Side-chain replacements in a minibinder for a DksA C4-type domain-containing protein

The target is the DksA C4-type domain-containing protein from Thiohalobacter sp. COW1.

Target sequence: MEREMLSKDEQETWEKRKKEIRTRHPRLFPKPLGFACPPAWAEVLEDTFRQMEEAAERMDLPTDAWPQITDVKEKYGGLRIYYQGCSLSDEAVFDQIIEAAEERIERTCVQCGAPGRVGPGGMWSYCGEHMPETEDKRVL

Starting binder sequence: PLSKLFIELFDIIREYADDSPMARNMYRIIDAYLEDNPDATDEEFFNFLYDNFLRDPDPDDEELFNDIFRKLGFRDLDDFVSSFF

Predicted structure:
């Protein structure tokens, strides 16, 4: 099930938040970039970008060696973040940060961002309030 | 019940799930489908796979998909899909 159910107001709010996030991390986002993912993932994204910046600063990377994010999207219910601009050894650091974000998304409600678990169909996670009705509510 | 071909496909996807976030997500979705549809035919399962994964695959996943279908004995993803039309 896609995010096609966002109202016009919700879509406008999401576009503003994406722009704010990109503006806070100008070295990670040298080009305009859309986020093709649910708005409920925004906190995970913000934490992930902050961690990537903190890592780049801790590693004392020169400006031209910072990771440059090239895509942020959802596919098959999972988060995908792609980037370029780093050495192979530096990629290991950023890949680990992104992997943690991917795992956190599996425990993040797709509707509100609260902690949750994988729901019916296996694609989306939901908190208890938003978990779809099913006879087979099982702890996996 | 599913043919040996589709059972083998599912096993290959499960094998890749340890090292690929895409394969892990696919496996979870396919496993849920099979639990909900224990009597699915090959045609029904192919249609499910096609509609959710194979019709318009993400270019970033092209190498992984081709590897999966080569292990299943096809030239690539397009070869597998073509065999059903």
């Amino acid at each position: 099930m896609e995010r096609e159910m966002l109202s016009k107001d919700e879509q406008e709010t999401w576009e503003k938040r994406k722009k704010e996030i990109r503006t806070r991390h100008p070295r990670l986002f040298p080009k305009p970039l859309g986020f093709a993912c649910p708005p409920a993932w925004a906190e995970v994204l913000e934490d992930t970008f902050r961690q990537m910046e903190e890592a780049a600063e801790r590693m004392d990377l020169p400006t031209d060696a910072w990771p440059q994010i090239t895509d942020v999207k959802e596919k098959y219910g999972g988060l995908r973040i792609y980037y370029q601009g780093c050495s192979l050894s530096d990629e290991a650091v950023f890949d680990q940060i992104i992997e943690a974000a991917e795992e956190r998304i599996e425990r993040t409600c797709v509707q509100c961002g609260a902690p949750g678990r994988v729901g019916p169909g296996g694609m989306w996670s939901y908190c208890g309030e938003h978990m779809p009705e099913t006879e087979d509510k099982r702890v996996l | 019940p599913l043919s040996k071909l589709f059972i083998e496909l599912f096993d290959i996807i499960r094998e890749y799930a340890d090292d690929s976030p895409m394969a892990r997500n696919m496996y979870r979705i396919i496993d849920a489908y099979l639990e909900d549809n224990p009597d699915a035919t090959d045609e029904e399962f192919f249609n499910f796979l096609y509609d959710n994964f194979l019709r318009d695959p993400d270019p970033d996943d092209e190498e992984l998909f081709n590897d999966i279908f080569r292990k299943l004995g096809f030239r690539d993803l397009d070869d597998f899909v073509s065999s059903f039309f």

Nothing here is measured in a laboratory: all structures and all effects on binding are computed predictions.

1. The starting design is the first incumbent, meaning the best design so far. Its R28 forms a salt bridge with target E106, rests against target V118 and G122, and hydrogen-bonds to that glycine's backbone. Its D61 pairs with target R80. Should we expect R28→L/D61→E to leave binding intact, or change it? Prediction: Change it, greatly for the worse. No reliable bound arrangement emerges. Leucine cannot supply arginine's charge or hydrogen bonds, and glutamate holds its charge farther out than aspartate, so either replacement could be responsible.

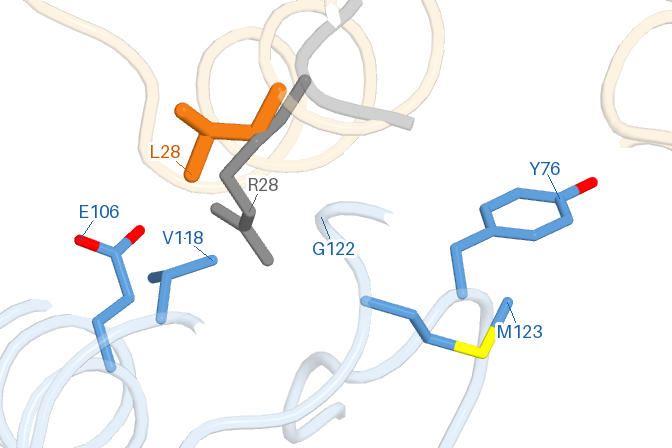
Binder R28→L with target Y76, E106, V118, G122 and M123, showing the old side chain in gray, the new one in orange and target residues in blue. Here and below, any dashes link polar atoms that lie close in one sampled model; the text follows the consensus of the predictions, so the two can differ.

2. Binder A32, in helix 2, lies against target G121. Which direction does binding move with A32→I? Prediction: Downward. Isoleucine still meets target G121, but binder M22 loses contact with target R80. Alanine may fit this glycine-rich loop so closely that a bulkier, branched side chain shifts the helix.

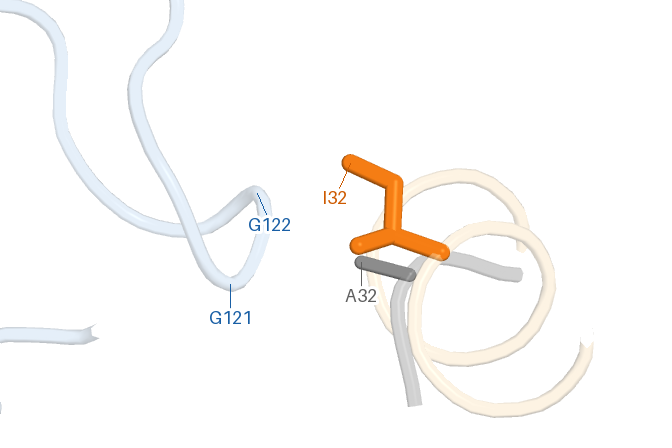
Binder A32→I beside target G121 and G122.

3. Binder M26, in helix 2, and F53, in helix 3, both press against target Y76. Is the M26→L/F53→Y mutant an improvement over the incumbent? Prediction: No, it is a long step backward. The mutant cannot be placed on the target with confidence. Leucine's branching or tyrosine's extra hydroxyl may disturb the fit around target Y76.

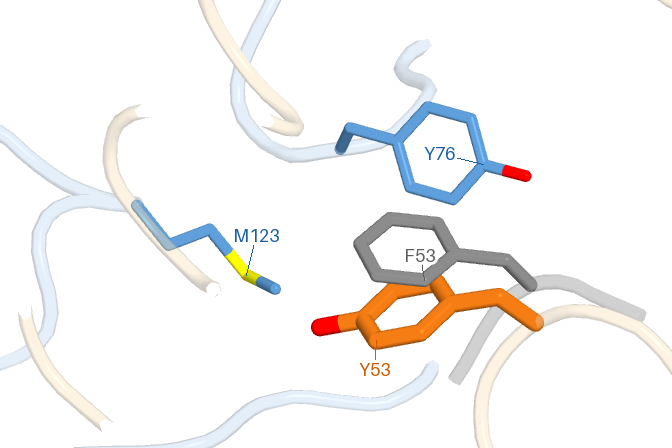
Binder F53→Y with target Y76 and M123.

4. Binder R24 makes a salt bridge to target E106, and binder A32 contacts target G121. Claim: the R24→M/A32→E mutant and the incumbent bind about equally. True or false? Prediction: False; the mutant binds far worse. Its position on the target is uncertain. Losing a charge pair and pushing a carboxylate toward the target's glycine loop are both plausible costs.

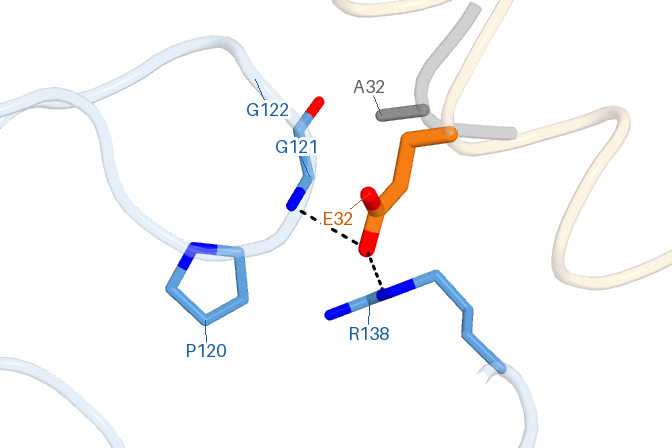
Binder A32→E with target P120, G121, G122 and R138.

5. Binder E35 has no lasting contact with the target, whereas binder F53 leans on target Y76. Compare E35→R/F53→Y with the incumbent: which binds more tightly? Prediction: The incumbent, by a wide margin. The mutant yields no dependable complex. It shares F53→Y with mutant 3, which casts suspicion on the added hydroxyl, though neither mutant tests it alone.

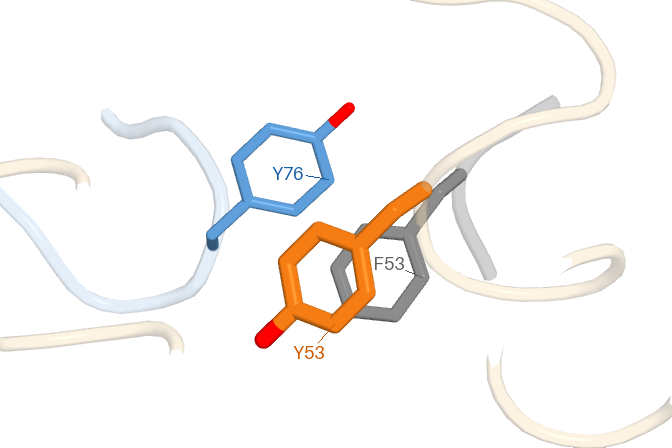
Binder F53→Y with target Y76.

6. F53→N exchanges the binder ring resting on target Y76 for a small amide. Does this mutant bind more tightly or more loosely than the incumbent? Prediction: More loosely. Asparagine only grazes target Y76, and binder M22 loses that tyrosine too. Binder D60 moves away from target K73 and D71, while binder P21 gains contact with target E99 and E103, and binder N25 hydrogen-bonds to the backbone of target Y76. These gains apparently cannot make up for the lost nonpolar packing around the tyrosine.

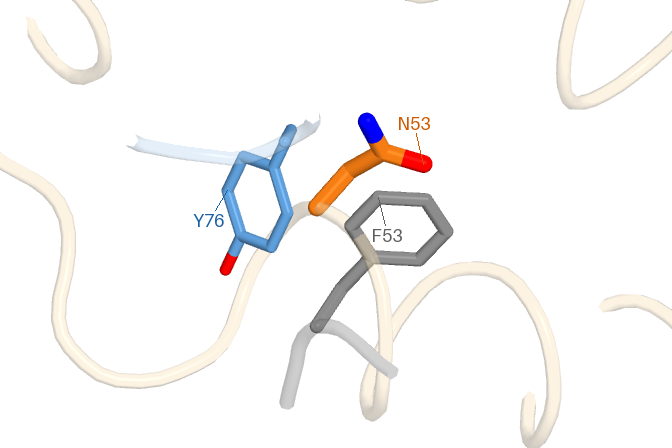
Binder F53→N with target Y76.

7. Binder D56, in the loop after helix 3, only brushes target K75. Should we expect D56→P to leave binding intact, or change it? Prediction: Change it, for the worse. Proline makes no consistent contact. So small a loss hardly explains the result; proline's rigid backbone may restrict the loop, which also carries binder D58, a partner of target K73.

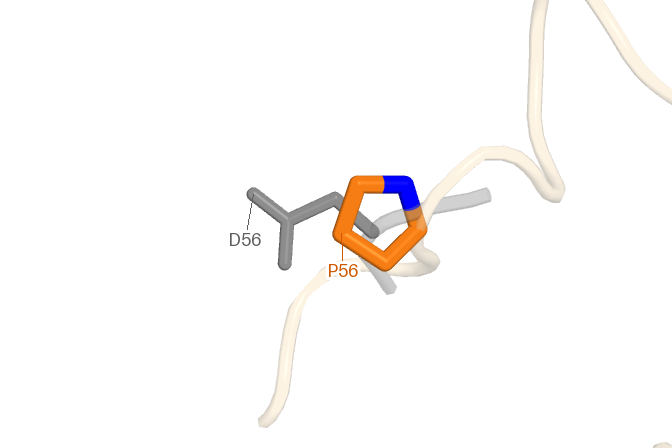
Binder D56→P, with no target residue near enough to draw.

8. Binder M26 and I29 both touch target Y76, and the isoleucine also meets target M123. Which direction does binding move with M26→F/I29→V? Prediction: Sharply downward. No trustworthy binding geometry is found. Both positions stay hydrophobic, which suggests that shape matters: a rigid ring may crowd position 26, or the shorter valine may leave a gap at 29.

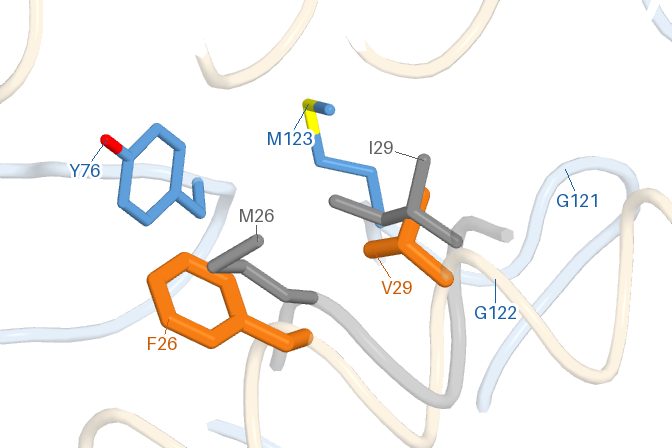
Binder M26→F/I29→V with target Y76, G121, G122 and M123.

9. Binder M22, early in helix 2, sits against target Y76 and R80. Is the M22→I mutant an improvement over the incumbent? Prediction: Yes, an improvement, and it becomes the incumbent. Isoleucine keeps the same partners, so the contacts alone do not explain the gain. Its less flexible side chain may fill the space while giving up less freedom on binding.

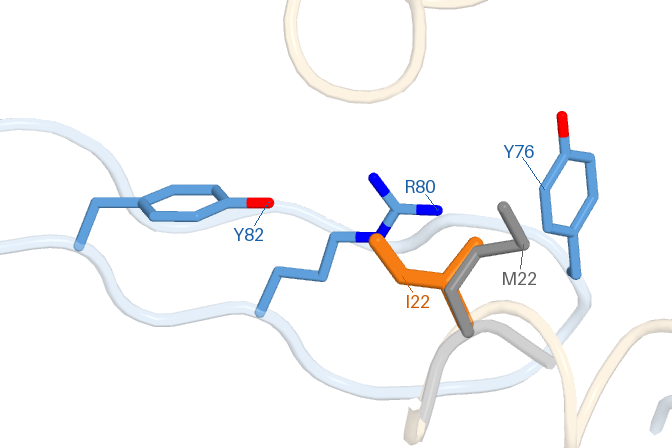
Binder M22→I with target Y76, R80 and Y82.

10. Binder R28 engages target E106, V118 and G122, while binder F53 contacts target Y76. Claim: the R28→N/F53→Q mutant and the incumbent bind about equally. True or false? Prediction: False; the mutant binds much worse. It has no well-defined place on the target. Asparagine lacks arginine's reach and charge, and glutamine lacks phenylalanine's nonpolar face, so both patches may suffer.

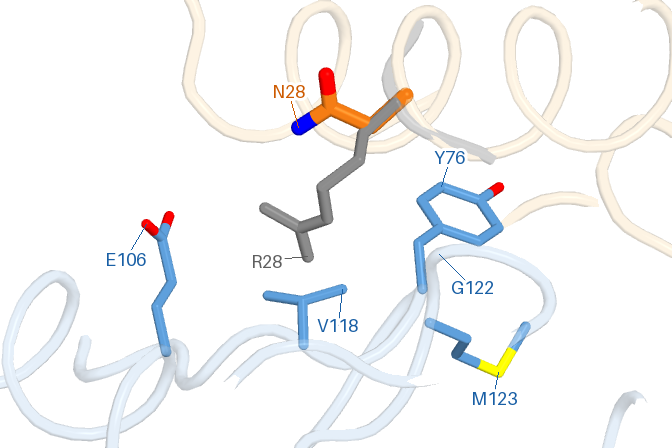
Binder R28→N, laid onto the earlier design's pose, with target Y76, E106, V118, G122 and M123.

11. Binder A32 meets target G121, and binder F65, in helix 4, lightly touches target Y76. Compare A32→M/F65→W with the incumbent: which binds more tightly? Prediction: The incumbent, by far. Methionine spreads over target P120, G121 and G122, while tryptophan finds no steady partner. Binder R28 gains a hydrogen bond to the backbone of target M123, and binder D61 gains bonds to target K75 and Y76, but binder D60 leaves target K73 and D71. The added contacts do not bring better predicted binding, perhaps because accommodating either larger side chain strains the fit.

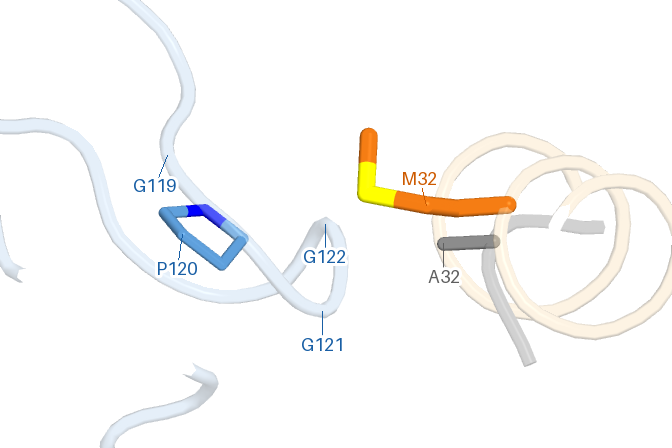
Binder A32→M with target G119, P120, G121 and G122.

12. Binder R24 pairs with target E106, and binder F53 lies on target Y76. Does the R24→Y/F53→I mutant bind more tightly or more loosely than the incumbent? Prediction: More loosely. The new tyrosine touches and hydrogen-bonds to target E106, and isoleucine keeps contact with target Y76, adding a backbone hydrogen bond. Binder D56 bonds to target K75, binder D58 trades packing on that lysine for salt bridges to it and target R80, and binder D60 leaves target K73 and D71. Losing the charge at 24, the ring at 53, or both probably outweighs the new bonds.

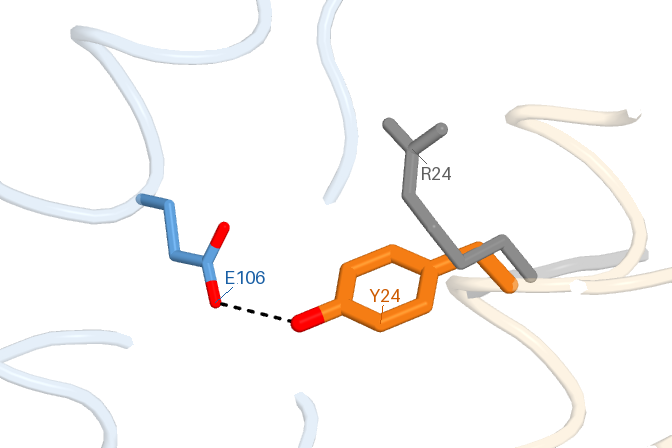
Binder R24→Y with target E106.

13. Binder N25, in helix 2, rests against target Y76. Should we expect N25→Q to leave binding intact, or change it? Prediction: Leave it about intact; the incumbent stays. Glutamine skims target K75, Y76 and G78, while binder D58 swaps packing against target K75 for a salt bridge with target R80. The position seems to accept either amide.

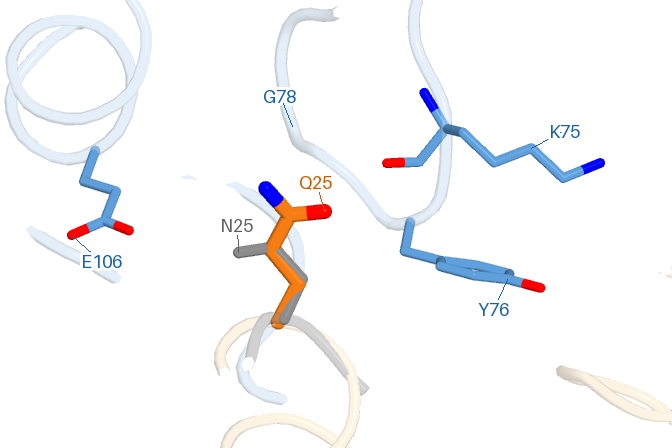
Binder N25→Q with target K75, Y76, G78 and E106.

14. Binder E35, late in helix 2, has no regular partner on the target. Which direction does binding move with E35→R? Prediction: Nowhere; it stays roughly flat, and the replacement is not kept. Arginine finds no partner either, which probably explains why reversing the charge matters little here. This points further toward F53→Y as the trouble in mutant 5, although that mutant lacks M22→I.

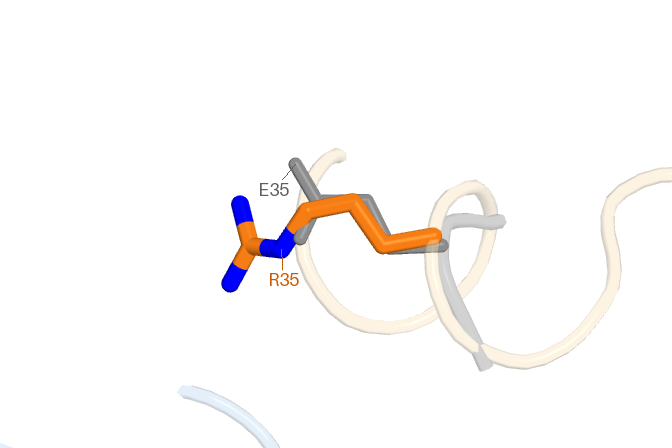
Binder E35→R, with no target residue near enough to draw.

15. In helix 4, binder D61 forms a salt bridge with target R80, and binder F65 grazes target Y76. Is the D61→V/F65→I mutant an improvement over the incumbent? Prediction: No, it is a large step backward. No convincing complex emerges. Valine cannot pair with arginine, and two side chains that branch near the backbone may also unsettle the helix.

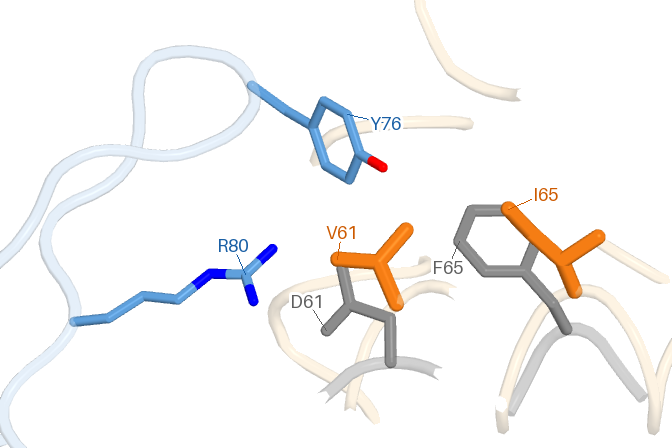
Binder D61→V/F65→I, laid onto the earlier design's pose, with target Y76 and R80.

16. Binder R28 spans target E106, V118 and G122, and binder A32, one turn along, meets target G121. Claim: the R28→Y/A32→G mutant and the incumbent bind about equally. True or false? Prediction: False; the mutant binds far worse. Its placement is unresolved. Tyrosine cannot keep the salt bridge, while glycine removes a packing methyl group and tends to loosen helices; either could account for the drop.

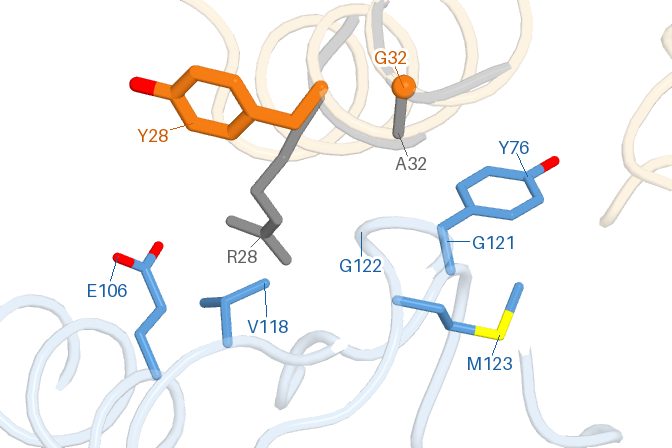
Binder R28→Y/A32→G, laid onto the earlier design's pose, with target Y76, E106, V118 and G121 to M123.

17. Binder P21 just reaches target E102. Binder D60 pairs with target K73 and touches target Y82, but lies near the like charge of target D71. Compare P21→R/D60→E with the incumbent: which binds more tightly? Prediction: The mutant, which becomes the incumbent. Binder R21 lies along target E102 and E103, forming salt bridges with both and with target E106. Binder E60 leaves target D71 and K73 and adds a hydrogen bond to target Y82. Binder F53 and D56 gain backbone hydrogen bonds to target Y76 and K75 respectively, binder D58 pairs with target K75, and binder I22 loses target R80. Better charge matching at either site could explain the gain.

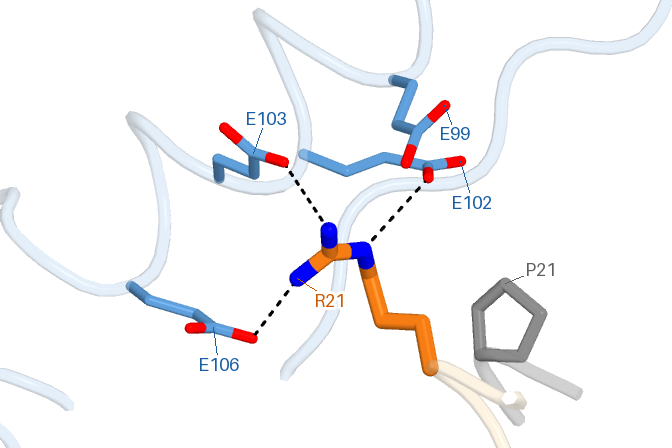
Binder P21→R with target E99, E102, E103 and E106.

18. Neither binder E35, in helix 2, nor binder E62, in helix 4, holds a steady contact with the target. Does the E35→R/E62→I mutant bind more tightly or more loosely than the incumbent? Prediction: More tightly, and both replacements are kept. Binder R35 hydrogen-bonds to the backbone of target P120, binder I62 has no target partner, and binder D61 loses a salt bridge to target K75. Since E35→R alone is neutral in mutant 14, the gain may come from E62→I, from the pair together, or from arginine behaving differently in the newer incumbent.

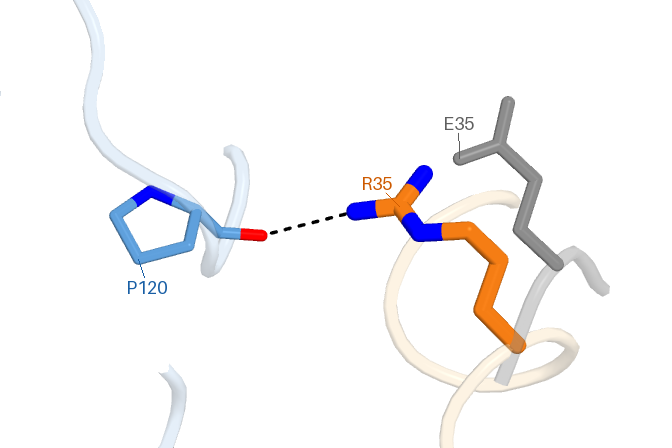
Binder E35→R with target P120.

The best design overall carries P21→R/M22→I/E35→R/D60→E/E62→I. It is predicted to bind far better than the starting design, and its interface is modelled with confidence.

Final binder sequence: PLSKLFIELFDIIREYADDSRIARNMYRIIDAYLRDNPDATDEEFFNFLYDNFLRDPDPEDIELFNDIFRKLGFRDLDDFVSSFF

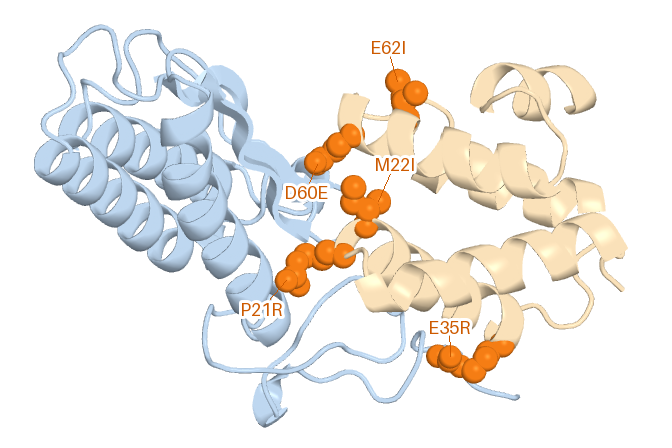
The whole final complex, with the target in pale blue, the binder in pale orange and side chains that differ from the start as orange spheres.

The predictions favor a closely fitted hydrophobic cradle for target Y76, built from binder I22, M26, I29, F53 and F65. Isoleucine at 22 is the only improvement isolated by a single replacement. Phenylalanine is preferred at 53: asparagine alone weakens predicted binding, as do the pairs containing tyrosine, glutamine or isoleucine there.

Around this cradle, the predictions favor complementary charges. Binder R21, R24 and R28 face the acidic target helix bearing E102, E103 and E106, while binder D58, E60 and D61 meet the target strands bearing K73, K75, R80 and Y82. Along the target loop from V118 to M123, they favor a long arginine at binder position 28 and a compact alanine at 32, and an arginine at 35 can reach the loop's backbone. Binder position 25 tolerates asparagine or glutamine.

The predictions argue against bulk at binder position 32, proline at 56, reshaping the packing at 26 and 29, and removing the charges at 24, 28 or 61. Apart from A32→I and D56→P, these warnings come from paired replacements, so they apply most firmly to the combinations tried.